# Substitutions in a minibinder against a Pseudomonas immunity protein

The target was the Immunity protein 30 domain-containing protein from Pseudomonas.

Target sequence: MNDVIKEFDELCDMAIAAFGEELDISYEMSLLNILEFVKKHPGYKEDFIDKFKLILMSGNSPFEVVAFCMRELQWPEIKEFVISNMNPSEDPRSEALRSTLTAYDELWPDADLYSYYCMD

Starting binder sequence: PSDLEKRLIWLYRNYGRPATNWYETQKKVTGDPEETKKRMDYAYEVFDEMLGDTIIRLEKKLAEKRAQ

Predicted structure:
Amino acid sequence: MNDVIKEFDELCDMAIAAFGEELDISYEMSLLNILEFVKKHPGYKEDFIDKFKLILMSGNSPFEVVAFCMRELQWPEIKEFVISNMNPSEDPRSEALRSTLTAYDELWPDADLYSYYCMD
Amino acid sequence: PSDLEKRLIWLYRNYGRPATNWYETQKKVTGDPEETKKRMDYAYEVFDEMLGDTIIRLEKKLAEKRAQ
Repeated sequence: MNDVIKEFDELCDMAIAAFGEELDISYEMSLLNILEFVKKHPGYKEDFIDKFKLILMSGNSPFEVVAFCMRELQWPEIKEFVISNMNPSEDPRSEALRSTLTAYDELWPDADLYSYYCMD
Repeated sequence: PSDLEKRLIWLYRNYGRPATNWYETQKKVTGDPEETKKRMDYAYEVFDEMLGDTIIRLEKKLAEKRAQ
């Protein structure tokens, strides 16, 4: 386990704590800290992709971190992963995965929940 | 809305409303109320695993703030 991935995991733990109001920082700030860390380490993109896929399938980390990050990063690998795992007629997980897919729309429906993405 | 209210809105948009959409899809696909109910029961088990007690924790936090 390298130091970059360990730090990513720690930032996700902080988002979980901020979600429960266990820290002084806001939840949105915790999400932004993850996004800025990922942007700071472009050489680790493949590792971050693996971590984002795990978050989408496990539910052990803050649920919206992937959508928040992909709104800016627009990584096709995550979009393709979501699409390939969707089975809306037979798998109810497909409805939860749809939230991540909306981050790739021209206008993000959840943008109004975040100061970072709010357009006016 | 407050930070807590934004978190609950996000959960509704990204889990609650999608659960309703999934139910409507199963009604159309199966055309059978008993099969639809079975699939919805399965979906509730899946969503419980994904959400854990997150909604309960947030509702408790909101209630605690209102009681202060």

All structures and binding outcomes here are computed predictions, with no experimental measurements behind them.

## 1. p.Asn14His and p.Ala43Ser

The first variant changed binder Asn14 in helix 1 and Ala43 in helix 2. Neither had assignable contacts, because the starting design could not be placed reliably on the target.

The variant ranked about the same, and the starting design was kept. Neither the imidazole ring nor the added hydroxyl could be given a partner, since the binder's position remained uncertain.

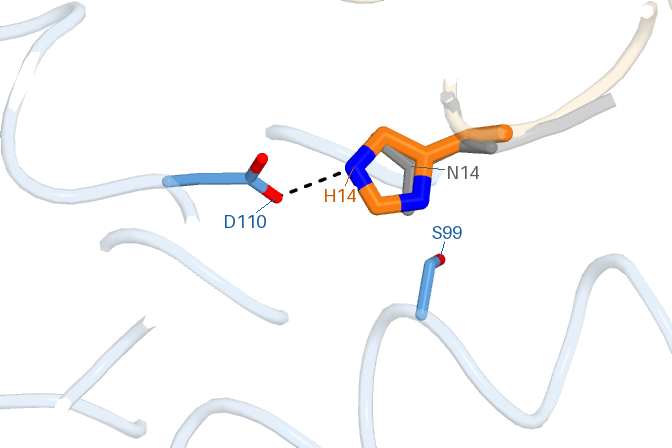
Binder substitution p.Asn14His is shown with target Ser99 and Asp110, with the old side chain in gray, the new one in orange and target residues in blue. These views use one predicted model apiece and draw its polar contacts as dashes; some don't hold up in repeat predictions, and the text doesn't count them.

## 2. p.Trp10Phe, p.Asn14Glu and p.Thr54Leu

In helix 1 of the binder, Trp10 became a smaller aromatic and Asn14 an acid, while Thr54 in helix 2 became nonpolar. The original residues had no defined partners.

Predicted binding was far stronger, and this became the best design so far. Binder Phe10 lay against target Phe19, Glu64 and Leu113, and binder Leu54 also met target Phe19. Binder Glu14 formed a hydrogen bond with target Ser99, although it sat near the like charge of target Asp110. Burial of the target's Phe19 ring and the new hydrogen bond plausibly helped to seat the binder, but no single substitution could be credited.

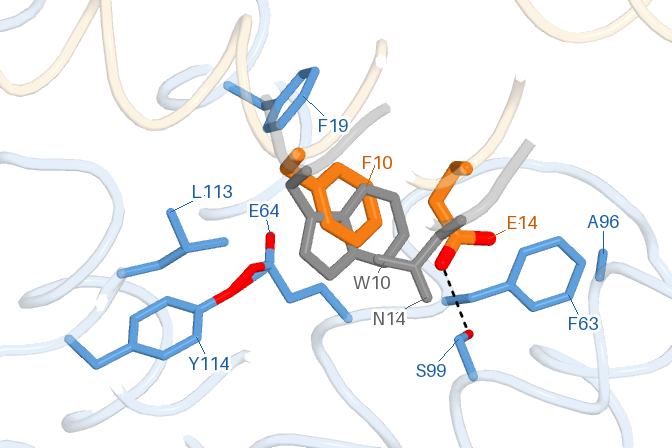
Binder substitutions p.Trp10Phe and p.Asn14Glu are shown with target residues including Phe19, Glu64, Ser99 and Leu113.

## 3. p.Leu54Phe

Binder Leu54, which rested against target Phe19 from helix 2, was replaced by an aromatic residue.

The substitution was computed to be unfavorable, and leucine stayed. Binder Phe54 still touched target Phe19, but the hydrogen bond from binder Asp3 to the backbone of target Tyr27 disappeared. The larger, more rigid side chain may have shifted the binder enough to disturb a contact on its other helix.

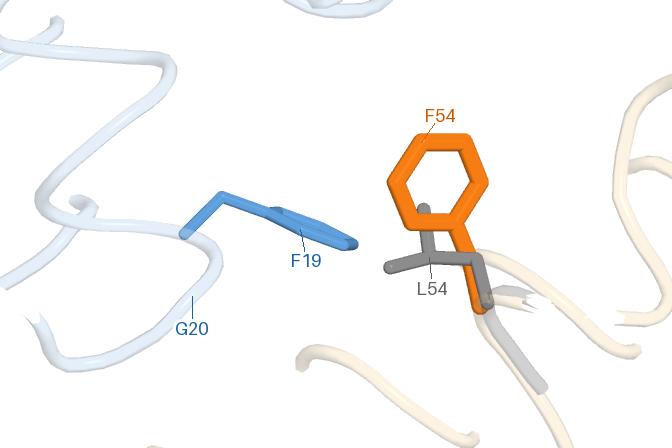
Binder substitution p.Leu54Phe is shown with target Phe19 and Gly20.

## 4. p.Arg7Ala and p.Phe47Ile

Binder Arg7, in helix 1, donated hydrogen bonds to the backbone of target Ala18, Phe19 and Glu21. It also lay against target Phe19 and Tyr27 and formed a salt bridge with target Glu22. Binder Phe47, in helix 2, contacted target Pro92.

The variant ranked far worse and was discarded. It had no dependable binding orientation. Alanine offers neither the reach nor the polar groups of arginine, which was a likely cause, although removing the ring at binder position 47 may also have contributed.

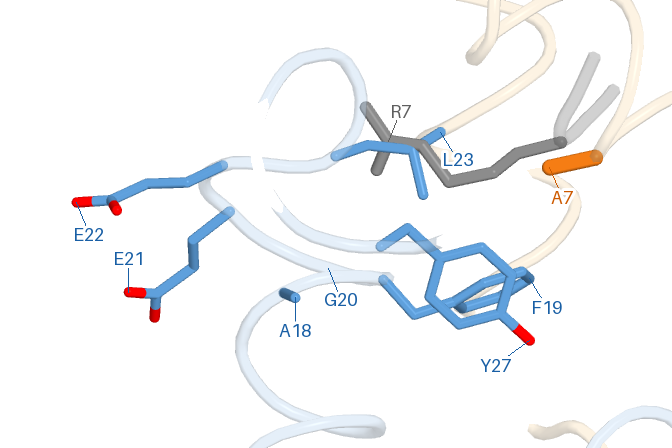
Binder substitution p.Arg7Ala is shown with target Ala18 through Leu23 and Tyr27.

## 5. p.Leu58Met

Binder Leu58, late in helix 2 and in contact with target Gly20, became an unbranched methionine.

Predicted binding was essentially unchanged, so leucine was retained. Binder Met58 only grazed target Phe19, while binder Lys61 gained a hydrogen bond to the backbone of target Gly20. The looser packing and the added polar contact may have offset each other.

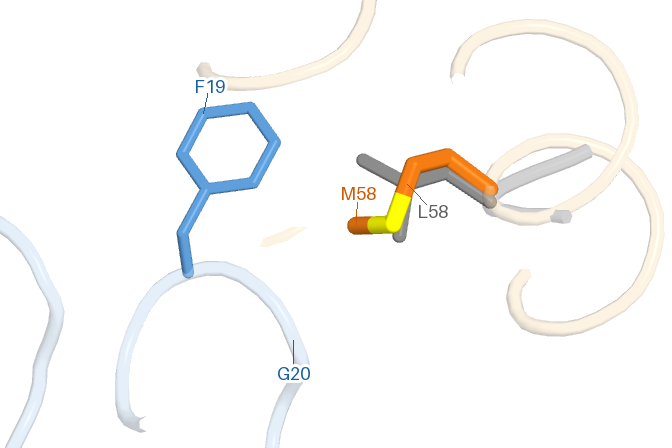
Binder substitution p.Leu58Met is shown with target Phe19 and Gly20.

## 6. p.Tyr42Gln and p.Glu49Asn

Both substitutions put neutral amides into binder helix 2, where Tyr42 had covered target Pro92 and Glu49 had formed a salt bridge with target Arg93.

The pair was predicted to destabilize the complex greatly and was not carried forward. The binder could no longer be positioned with confidence. Aromatic faces pack well against proline rings, and an amide cannot balance an arginine's charge, so either loss could have mattered.

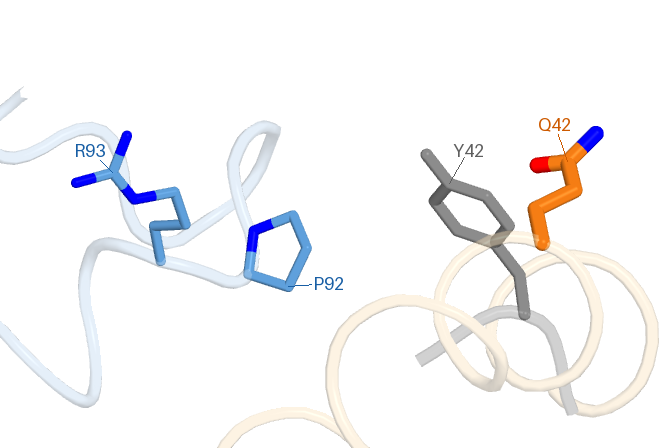
Binder substitution p.Tyr42Gln is shown with target Pro92 and Arg93.

## 7. p.Tyr42Met

Binder Tyr42 was next changed alone, exchanging the ring that lay on target Pro92 for a flexible nonpolar chain.

Predicted binding was far weaker, and tyrosine remained. Binder Met42 made no persistent contact with the target, and binder Asp3 lost its hydrogen bond to the backbone of target Tyr27. Hydrophobicity alone was apparently insufficient here. The broad, rigid face of tyrosine probably suited the proline, consistent with the earlier glutamine variant.

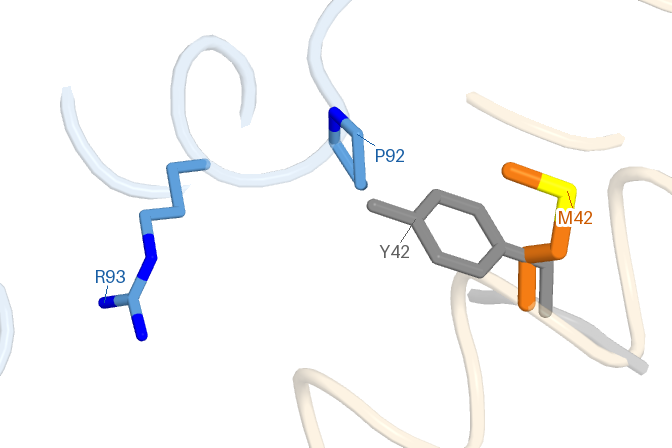
Binder substitution p.Tyr42Met is shown with target Pro92 and Arg93.

## 8. p.Glu49Gln and p.Arg57Met

This variant neutralized two residues of binder helix 2: Glu49, which paired with target Arg93, and Arg57, which only brushed target Gly20.

It was computed to be highly unfavorable and was set aside. No reliable docked arrangement emerged. Because binder Arg57 had so little contact, loss of the salt bridge was the more obvious explanation, but binder Glu49 was never changed on its own.

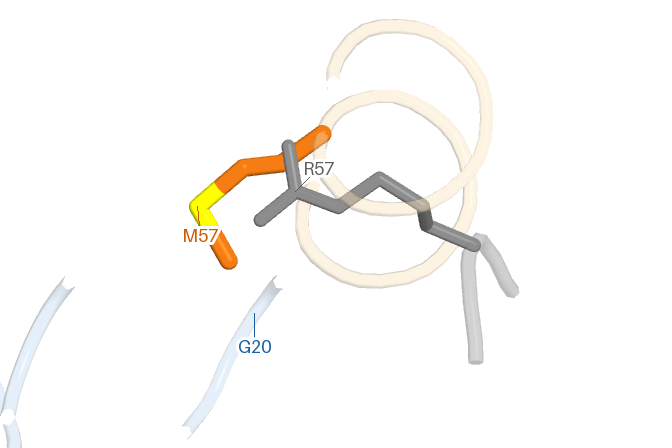
Binder substitution p.Arg57Met is shown with target Gly20, with the variant superimposed on the earlier design's pose.

## 9. p.Arg17Lys

Binder Arg17, in helix 1, formed a salt bridge with target Asp110. Its replacement carried the same positive charge.

The variant ranked far worse, leaving arginine in place. Binder Lys17 found no lasting partner on the target. Lysine is shorter and lacks the flat guanidinium group that can engage both oxygens of a carboxylate, so reach and geometry probably mattered as well as charge.

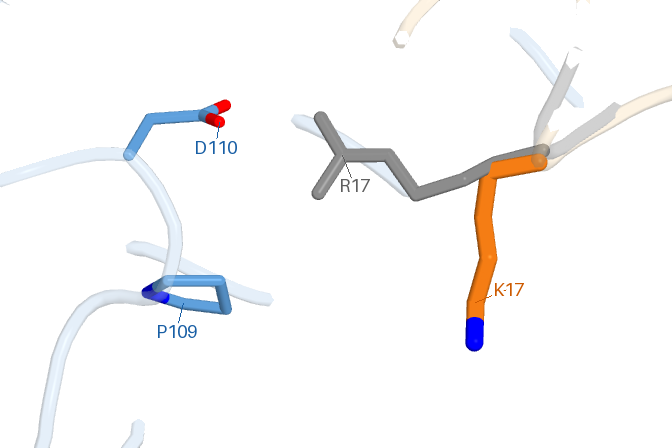
Binder substitution p.Arg17Lys is shown with target Pro109 and Asp110.

## 10. p.Lys6Met, p.Glu14Tyr and p.Arg17Thr

Three residues of binder helix 1 changed together. Lys6 had leaned on target Leu113, Glu14 had hydrogen-bonded to target Ser99, and Arg17 had paired with target Asp110.

Predicted binding was much weaker, and none of the substitutions was kept. The binder's placement became uncertain. Loss of its Arg17 salt bridge might have sufficed, given the lysine result, so little could be inferred about the other two changes.

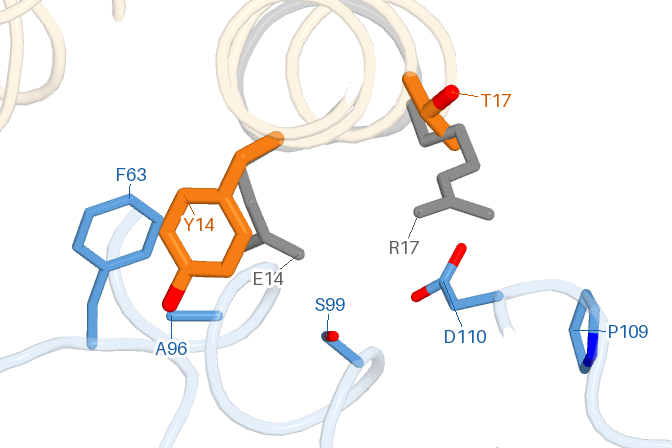
Binder substitutions p.Glu14Tyr and p.Arg17Thr are shown with target Phe63, Ala96, Ser99, Pro109 and Asp110.

## 11. p.Arg17Tyr and p.Ala43Ile

Binder Arg17, the partner of target Asp110, became aromatic. Binder Ala43, which touched target Pro92 from helix 2, became larger and branched.

The combination was predicted to destabilize the complex severely and was dropped. Binder Tyr17 held no consistent contact, whereas binder Ile43 still met target Pro92. Binder Phe10 also parted from target Phe19, binder Trp22 parted from target Glu90, and binder Asn21 lost its hydrogen bond to target Glu95. These scattered losses suggested that helix 1 had shifted, perhaps through the missing salt bridge, the added bulk or both.

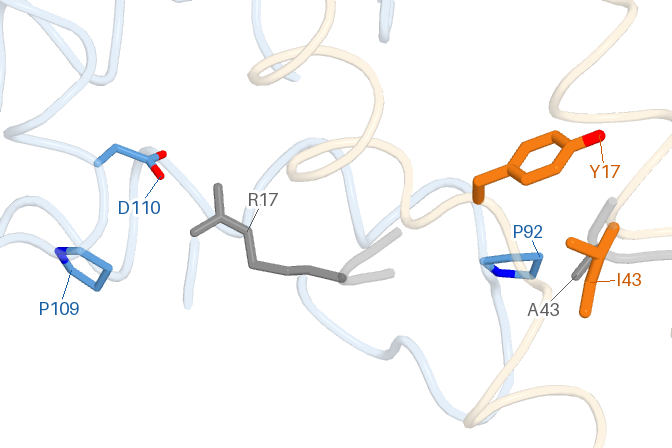
Binder substitutions p.Ala43Ile and p.Arg17Tyr are shown with target Pro92, Pro109 and Asp110.

## 12. p.Phe10Trp and p.Pro18Phe

In helix 1, binder Phe10, which contacted target Phe19, Glu64 and Leu113, reverted to tryptophan. Binder Pro18, which touched target Glu95, became phenylalanine.

The variant ranked better and became the best design so far. Binder Trp10 kept the earlier packing partners, added target Asp110, and formed hydrogen bonds with target Glu64 and Asp110. Binder Phe18 spanned target Glu95 and Ala96. New packing also joined binder Arg13 to target Leu113 and binder Phe47 to target Glu95, while binder Asn21 traded its hydrogen bond with target Glu95 for contact with target Arg98.

An indole offers both a nonpolar face and a hydrogen-bond donor, which probably suited this partly acidic site. Replacing proline may have regularized the helix as well as adding surface. The two effects could not be separated, but phenylalanine at binder position 10 was evidently dispensable in this setting.

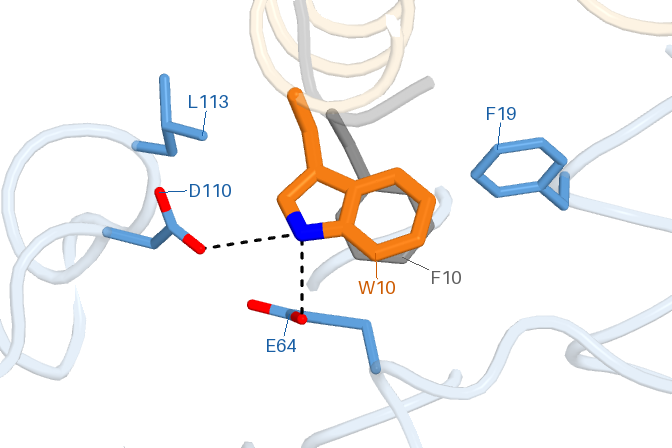
Binder substitution p.Phe10Trp is shown with target Phe19, Glu64, Asp110 and Leu113.

## 13. p.Ala43Ile

Binder Ala43, the small helix 2 residue against target Pro92, was now substituted alone.

The change was computed to be unfavorable, so alanine was kept. Binder Ile43 still touched target Pro92, and binder Trp10, Leu51 and Leu54 gained contact with target Phe63. However, binder Trp10 left target Phe19, binder Phe47 left target Pro92, and binder Gln26 lost its hydrogen bond to the backbone of target Pro88. The extra bulk probably wedged the binder into a different seating, whose new contacts did not repay those lost.

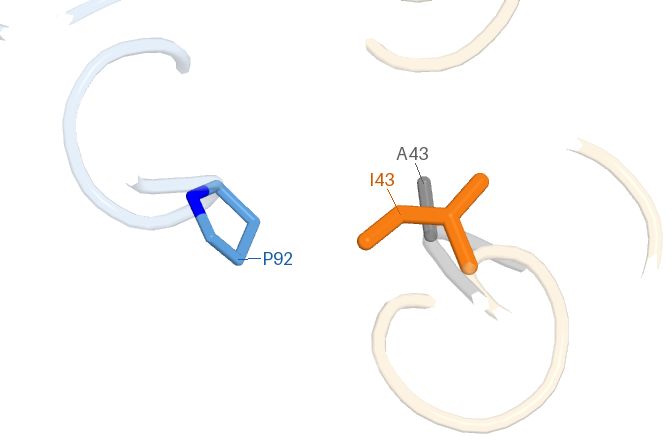
Binder substitution p.Ala43Ile is shown with target Pro92.

## 14. p.Arg7Lys

In the best design so far, Arg7 of binder helix 1 hydrogen-bonded to the backbone of target Ala18 and Phe19 and lay against target Phe19 and Tyr27.

Lysine was predicted to stabilize the complex, making this variant the best design so far. Binder Lys7 preserved those contacts and added a salt bridge with target Glu21, a likely source of the gain. The same exchange had ranked far worse at binder position 17, so the value of a conservative substitution appeared to depend on local geometry.

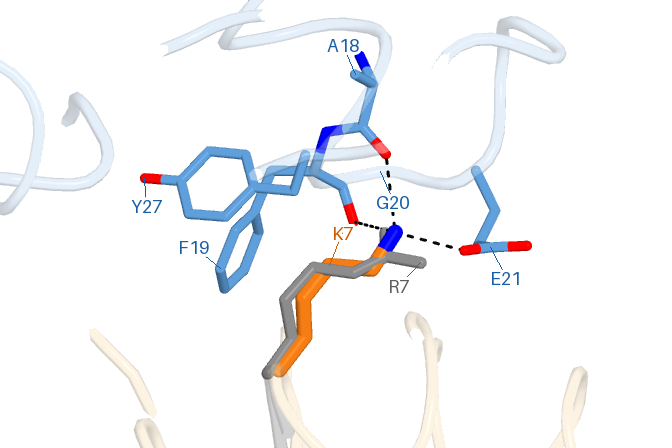
Binder substitution p.Arg7Lys is shown with target Ala18 through Glu21 and Tyr27.

## 15. p.Trp22Phe

Binder Trp22, in helix 1, lay across target Ser89, Glu90, Asp91 and Pro92, where a loop runs into a helix.

The smaller ring left the ranking about level and was not adopted. Binder Phe22 contacted target Asp91, Pro92 and Glu95, and binder Thr25 gained contact with target Pro88. The packing seemed to have been redistributed at little net cost.

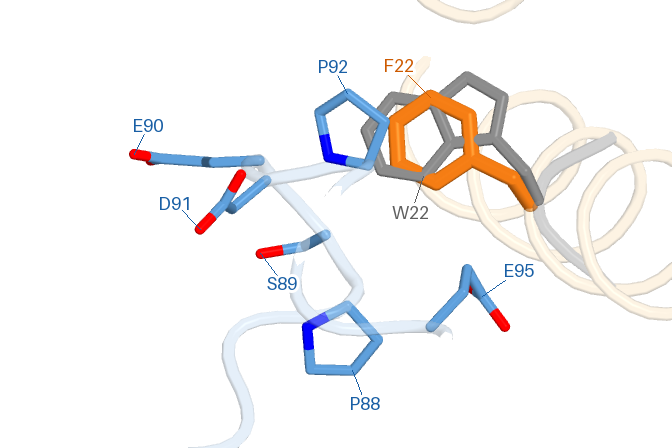
Binder substitution p.Trp22Phe is shown with target Pro88 through Pro92 and Glu95.

## 16. p.Trp22Phe and p.Val46Ile

Binder Trp22, covering target Ser89 through Pro92, was changed again. It was joined by binder Val46 of helix 2, which touched target Pro92 and Arg93.

The pair was computed to be roughly neutral, and neither substitution was carried forward. Binder Phe22 again met target Asp91, Pro92 and Glu95, while binder Ile46 kept the partners of valine. There seemed to be room for the extra carbon, but no clear benefit from it.

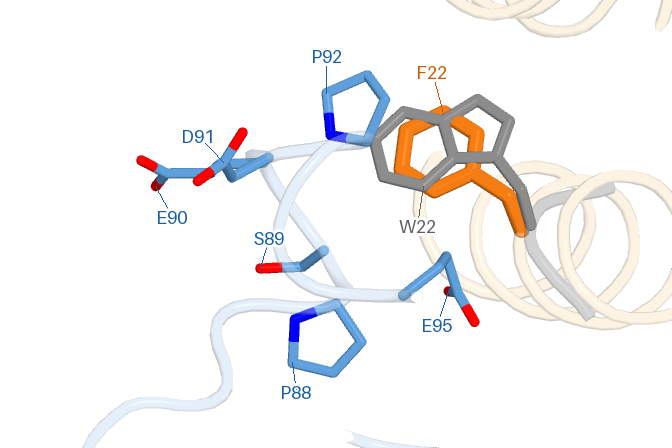
Binder substitution p.Trp22Phe is shown beside target Pro88, Ser89, Glu90, Asp91, Pro92 and Glu95.

## The resulting design

Variant 14 was the best overall. It ranked far better than the starting design and had a confidently predicted interface. Its net substitutions were p.Arg7Lys, p.Asn14Glu, p.Pro18Phe and p.Thr54Leu, since position 10 had returned to tryptophan.

Final binder sequence: PSDLEKKLIWLYREYGRFATNWYETQKKVTGDPEETKKRMDYAYEVFDEMLGDLIIRLEKKLAEKRAQ

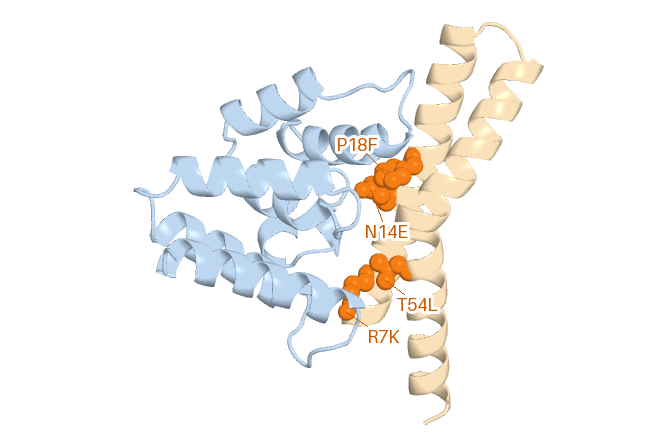
The whole final complex is shown with the target in pale blue, the binder in pale orange and the side chains that differ from the start as orange spheres.

## What the target wants from a binder

The predictions favored nonpolar cover for target Phe19 and Pro92, flanked by well-placed charges. Around target Phe19, they preferred leucine to phenylalanine at binder position 54, and lysine to arginine at binder position 7, where it engaged both the target backbone and target Glu21. Binder Trp10 linked this patch to target Glu64, Asp110 and Leu113. That tryptophan, a hydrogen-bonding glutamate at binder position 14 and an aromatic at binder position 18 all belonged to favorable variants, although none was tested alone.

Around target Pro92, the predictions favored tyrosine at binder position 42 and a small alanine at position 43, with less direct support for phenylalanine at position 47. They strongly favored arginine at binder position 17, opposite target Asp110. Combined substitutions also pointed to glutamate at binder position 49, opposite target Arg93. Binder positions 22, 46 and 58 tolerated the similar side chains tried.

The changes to avoid, according to the predictions, were added bulk at binder positions 43 and 54, loss of the ring at position 42, and replacement of Arg17, even by lysine. Removing the charged side chains at binder positions 7 and 49 was probably unfavorable as well.